Mutating a minibinder against a VapC ribonuclease

The target was a VapC toxin family PIN domain ribonuclease from Nanopusillaceae.

Target sequence: MKKERIVIDTNVLVRATFEDYEDHQKNINILTSYDNILPEVVIYEFLGILIEYINDIDTIYRVINNLELFEIESIKIKDVKEALKMIKENNKKLSKSNLNDFILLSIVKRLNCPFITYDEDLKKIAKKYNIKILEL

Starting minibinder: MIRGMLGWLIVQAAEADAEGLREYVEDAREAVRELFERVADEYENGEAPVVSDEDFDDLSDEELEELDDLAIEFLRRNR

Folding the sequences together gives this model.
Amino acid sequence: MKKERIVIDTNVLVRATFEDYEDHQKNINILTSYDNILPEVVIYEFLGILIEYINDIDTIYRVINNLELFEIESIKIKDVKEALKMIKENNKKLSKSNLNDFILLSIVKRLNCPFITYDEDLKKIAKKYNIKILEL
Amino acid sequence: MIRGMLGWLIVQAAEADAEGLREYVEDAREAVRELFERVADEYENGEAPVVSDEDFDDLSDEELEELDDLAIEFLRRNR
Repeated sequence: MKKERIVIDTNVLVRATFEDYEDHQKNINILTSYDNILPEVVIYEFLGILIEYINDIDTIYRVINNLELFEIESIKIKDVKEALKMIKENNKKLSKSNLNDFILLSIVKRLNCPFITYDEDLKKIAKKYNIKILEL
Repeated sequence: MIRGMLGWLIVQAAEADAEGLREYVEDAREAVRELFERVADEYENGEAPVVSDEDFDDLSDEELEELDDLAIEFLRRNR
């Protein structure tokens, strides 16, 4: 049976990884139900979160090993250019956080896949660009 | 040990090759083998396999590490 391809954001990975989240199982069910695309910008953000909570390199290594199973999508220079355009169009501050968010949106737009995120502001912007948001 | 994505890994392994997975894990610790075999059986019966956090509650750290190792190794060989 062929699963729908989707792009997941960092918070889906975080909630799927740390079992003490109330909605942990819901995020596991998302990973199981779809063919998940994992953009490189999400990987770097996820690693930054992991090192805030985990001091043991062996544990981090095991978690990162699981990411090999995703379809990984590289950042292209055109994604950065589109992200900067979106930042300007939406009157957003030029910051690392906004740059990461808009690089993610530019990749989702290029892939033309549904997008899952828990960030309400990001959902509003995504809809302006005709990105399908999977509601959960 | 962080157990979060183990359920997803086990389901991915069964979806990749349920019969091959049974053979791959036949010499694993009993609790580990039984969990893989249950998920493989569920998949082959046309069910949606379910692995929840409760499935891991009675497993040792060594058993959890074996689950992770076997799932990743199997998936690497079957990609």

All structures and binding outcomes here came from computational prediction, and none was measured.

1. The first round combined M1Y and M5K. The binder's N-terminal M1 grazed target R62, while M5, in helix 1, sat against target A16, L31 and N66. Carrying both mutations, the modelled complex appeared less stable than the starting one. The variant could not be placed reliably. Lysine may have suited that partly nonpolar spot poorly, but neither mutation was tested alone.

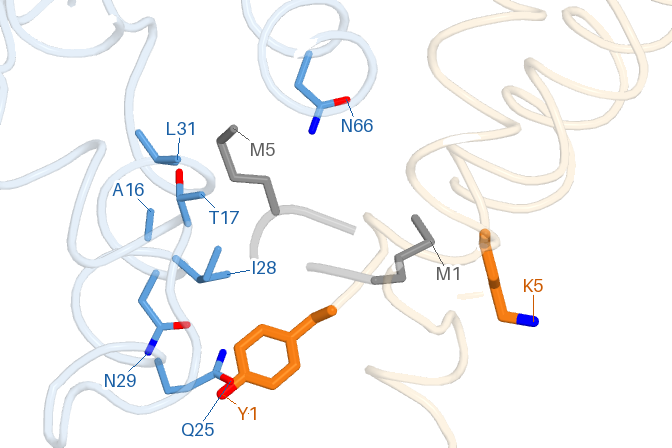
M1Y and M5K, overlaid on the earlier pose near target A16, L31 and N66, with old side chains gray, new ones orange and target residues blue. Only one of the repeated predictions is pictured each time, with dashes for its possible hydrogen bonds; the description keeps to bonds found in a majority of the models.

2. R76L replaced an arginine in binder helix 5 that formed a salt bridge with target E68. If I had to sum up the prediction in a word, it'd be neutral. Leucine leaned on target L69 instead, perhaps an even trade of charge pairing for hydrophobic contact. The starting design stayed.

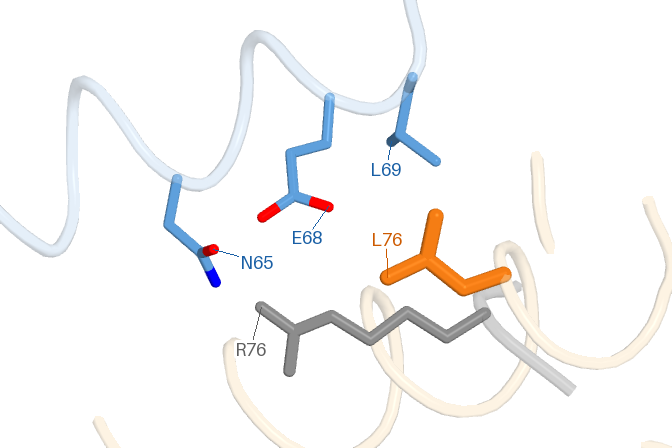
R76L beside target N65, E68 and L69.

3. E65Y changed a helix 5 glutamate resting against target R62. The predicted outcome for engagement of the target was no change, and E65 stayed. Tyrosine lay against the same arginine, suggesting that this contact did not need a negative charge.

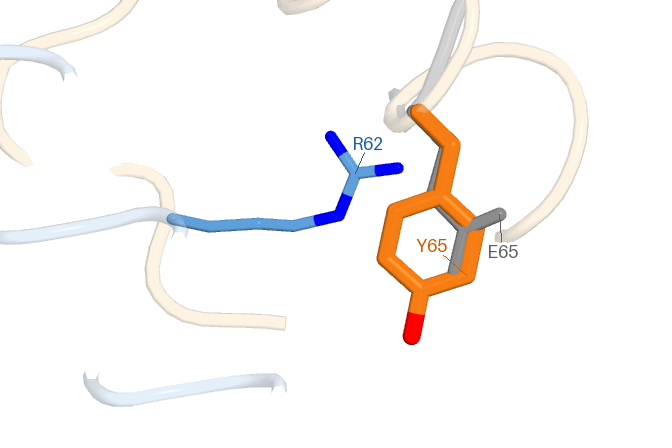
E65Y next to target R62.

4. D68A removed a helix 5 aspartate that was salt-bridged to target R62. Here the mutation lowered predicted binding and was dropped. No trustworthy binding arrangement emerged, possibly because the charge pair had helped hold the helix in place.

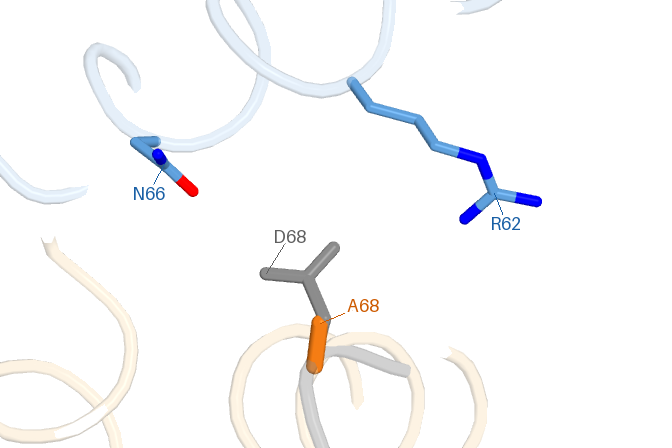
D68A with target R62 and N66.

5. I72M altered a helix 5 residue that only brushed target N65, N66 and L69. Carrying I72M, the modelled complex appeared more stable than the starting one, making this the best design so far. Methionine settled against all of them, probably thanks to its longer, flexible side chain. Binder D68 also gained a hydrogen bond to target N66, although binder D53 now sat near the like charge of target E19.

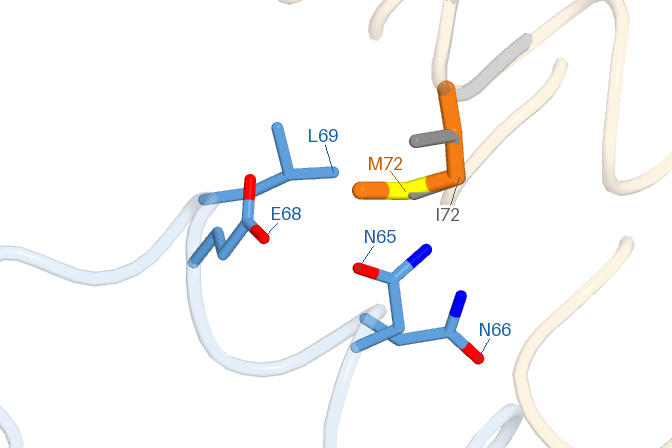
I72M among target N65, N66, E68 and L69.

6. D68N swapped the aspartate bonded to target R62 and N66 for its neutral amide. In a couple of words, the prediction was far worse, so D68 stayed. Asparagine hardly reached either partner, and binder M72 lost touch with target N65. Binder E65 picked up a salt bridge to R62, which apparently could not replace the one from position 68.

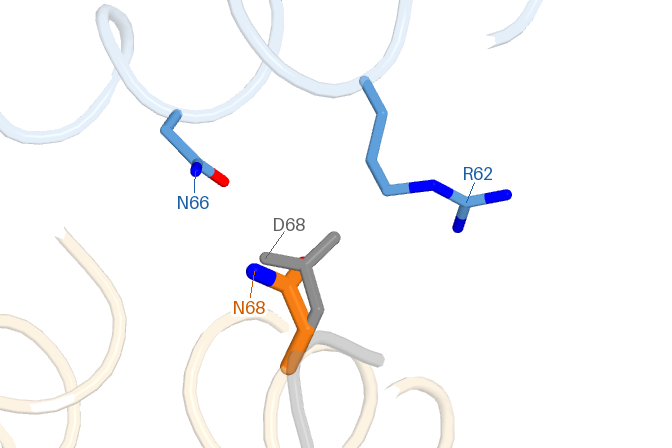
D68N facing target R62 and N66.

7. G4S added a side chain in the binder's N-terminal loop, where the glycine backbone hydrogen-bonded to the backbone of target T17 and to target H24. The computed outcome for engagement was a loss, and glycine was retained. Serine kept the H24 bond and added one to target N66, but the T17 bond disappeared. That close backbone pairing may have depended on glycine's small size or flexibility.

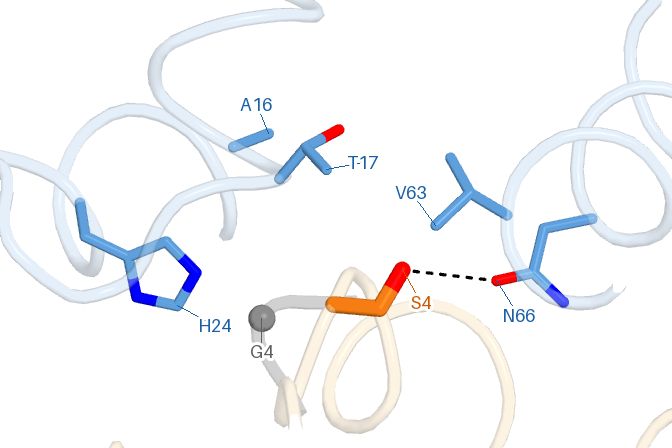
G4S near target T17, H24 and N66.

8. M72T shortened the binder side chain lying across target N65, N66 and L69. Here the mutation sharply lowered predicted binding and was discarded. Threonine just skimmed N66, while binder M1 and E65 lost contact with target R62, and binder M5 with N66. Like the original isoleucine, this beta-branched residue seemed to lack the necessary reach.

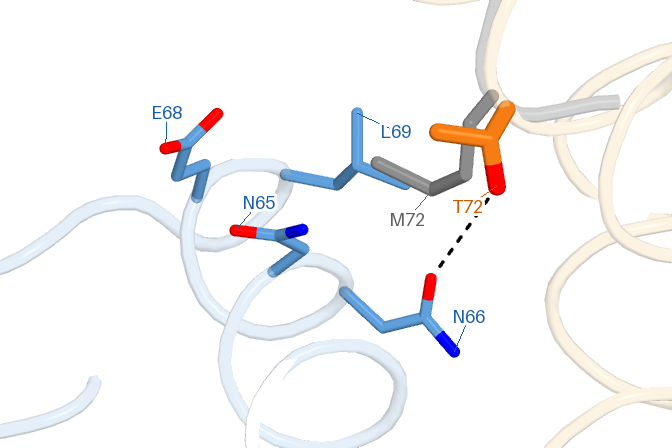
M72T with target N65, N66, E68 and L69.

9. D53T replaced the aspartate in binder helix 4 that sat close to target E19. Carrying D53T, the modelled complex appeared more stable than the best design so far, and the mutation was kept. Threonine rested against E19, likely turning a charge repulsion into a useful contact. Binder M72 also reached target E68, though other contacts were lost.

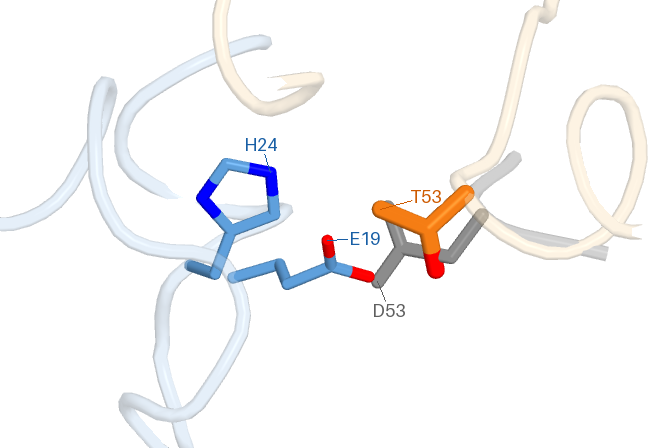
D53T beside target E19 and H24.

10. D68N was tried on this new background, where the aspartate still engaged target R62 and N66. My one-word summary of the prediction would be worse, so it was not adopted. This time asparagine touched R62 and kept the N66 hydrogen bond, but it could not form a salt bridge. Together with the alanine result, that pointed to the charge itself as important.

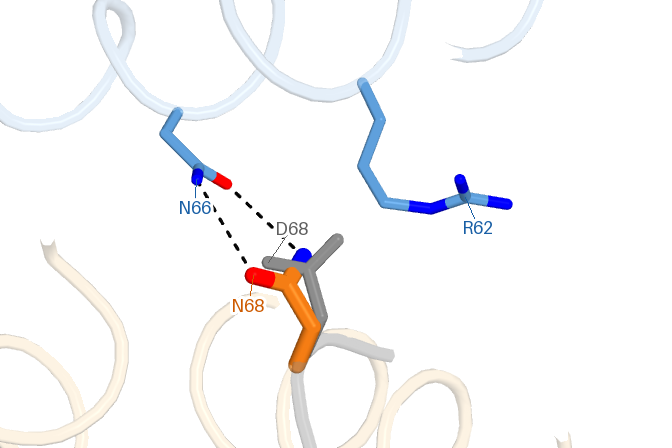
D68N near target R62 and N66.

11. L75A trimmed a helix 5 leucine that leaned on target L69. The predicted outcome for engagement was an improvement, and A75 was carried forward. Alanine still touched L69, and new contacts formed from binder Q12 to L69, M5 to target F70 and R76 to target E68, while M5 left N66 and M72 left E68. Less bulk may have let the neighbors settle more comfortably.

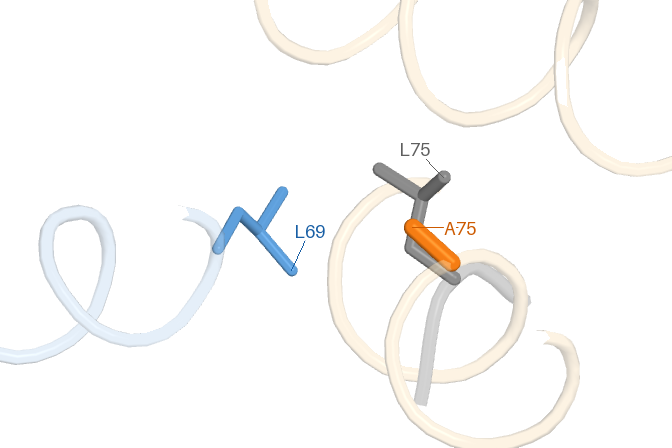
L75A against target L69.

12. This round paired Q12K with R76L. Binder Q12, in helix 1, touched target L69, and R76 lay against target E68 in a salt bridge. Here the pair raised predicted binding, and both mutations were kept. Lysine maintained the L69 contact, while leucine gave up the salt bridge and covered E68 and L69. More nonpolar contact may have helped, but neither mutation could take the credit: Q12K was never tested alone, and R76L had been neutral on a different background.

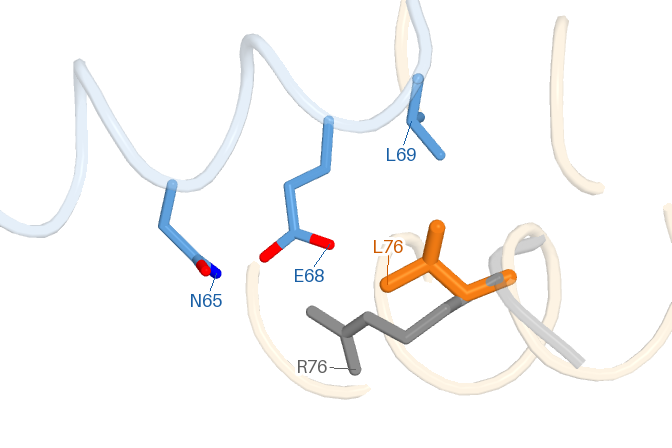
R76L alongside target N65, E68 and L69.

13. V11I enlarged a helix 1 valine resting on target T32. Carrying V11I, the modelled complex appeared about as stable as the best design so far, so valine stayed. Isoleucine touched T32 only lightly, and its extra carbon seemed to offer nothing.

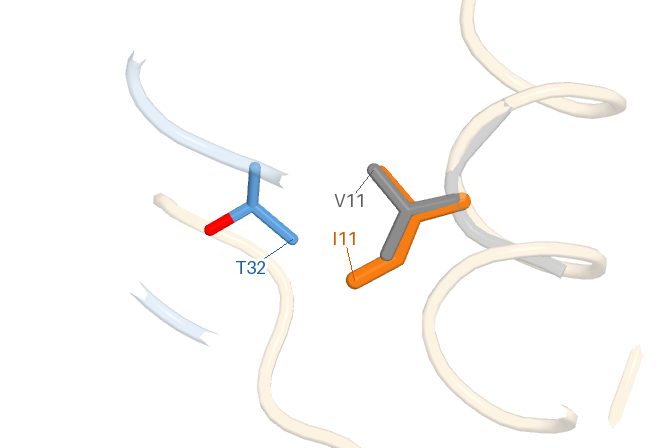
V11I next to target T32.

14. L76F put an aromatic ring where the binder's leucine met target E68 and L69. In a word, the prediction was worse, and leucine remained. Phenylalanine reached the same residues, but binder R79 lost its hydrogen bond to the E68 backbone. The larger ring may have disturbed the binder's C-terminal end.

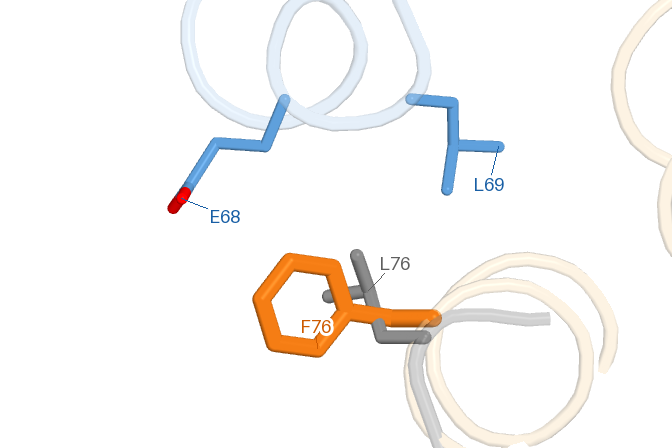
L76F with target E68 and L69.

15. S52L and T53D went in together. Binder S52, in a loop, grazed target Q25, and T53 rested on target E19. The computed outcome for engagement was a loss, so neither was kept. Leucine still only grazed Q25, while aspartate gave up the E19 contact and hydrogen-bonded with target H24 and Q25. Restoring an acid in that area was a plausible cause, given round 9, but S52L could also have contributed.

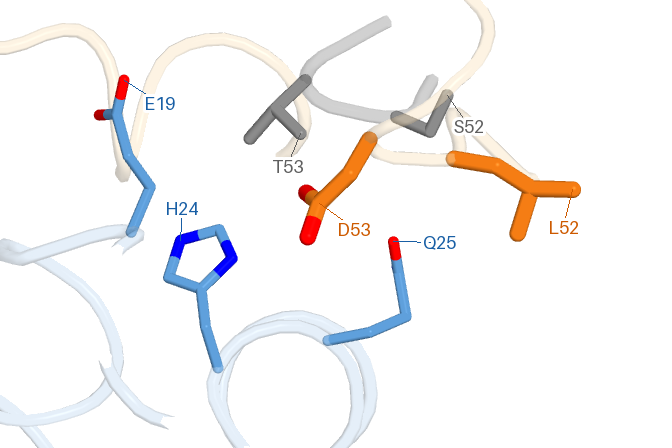
S52L and T53D near target E19, H24 and Q25.

16. E65L replaced the binder glutamate lying against target R62. Here the mutation kept predicted binding steady and was not carried forward. Leucine held that contact, although binder M1 lost its own with R62. As with tyrosine, the position seemed tolerant of quite different chemistry.

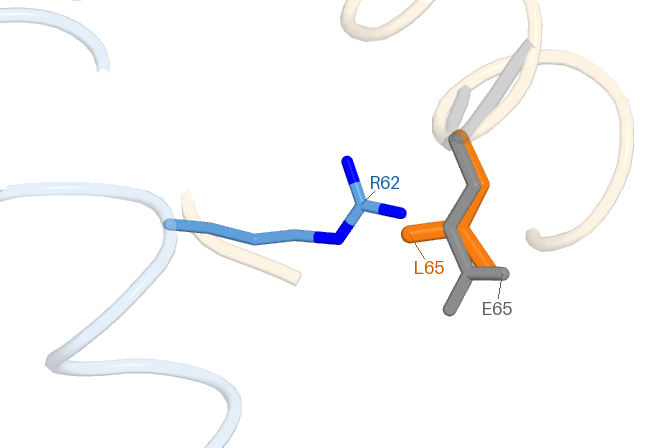
E65L beside target R62.

The best design overall came from round 12 and carried Q12K, D53T, I72M, L75A and R76L. It had a confidently modelled interface and was predicted to bind far better than the start.

Final sequence: MIRGMLGWLIVKAAEADAEGLREYVEDAREAVRELFERVADEYENGEAPVVSTEDFDDLSDEELEELDDLAMEFALRNR

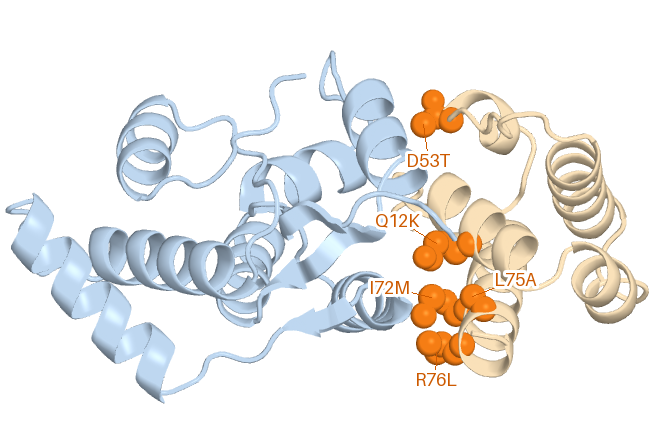
The whole final complex, with the target pale blue, the binder pale orange and side chains differing from the start as orange spheres.

For this target, the predictions favored an aspartate at binder position 68 to pair with target R62, and a long, flexible methionine at 72 across target N65, N66 and L69. They also favored glycine at 4 for backbone pairing with target T17, neutral threonine at 53 beside target E19, and a small residue at 75. Leucine at 76 with lysine at 12 suited the surface around target L69, while positions 11 and 65 tolerated the substitutions tried.

Several contacts persisted without being tested by mutation. Binder I2, W8 and L9 supplied hydrophobic contact, including to target I54, V63, L31, L69 and F70. Binder R3, E15 and D69 formed salt bridges with target E19, K3 and R62, respectively.

The predictions argued against neutralizing 68, putting a short, branched residue at 72, placing an acid at 53, or using serine at 4, phenylalanine at 76 or the M1Y and M5K combination.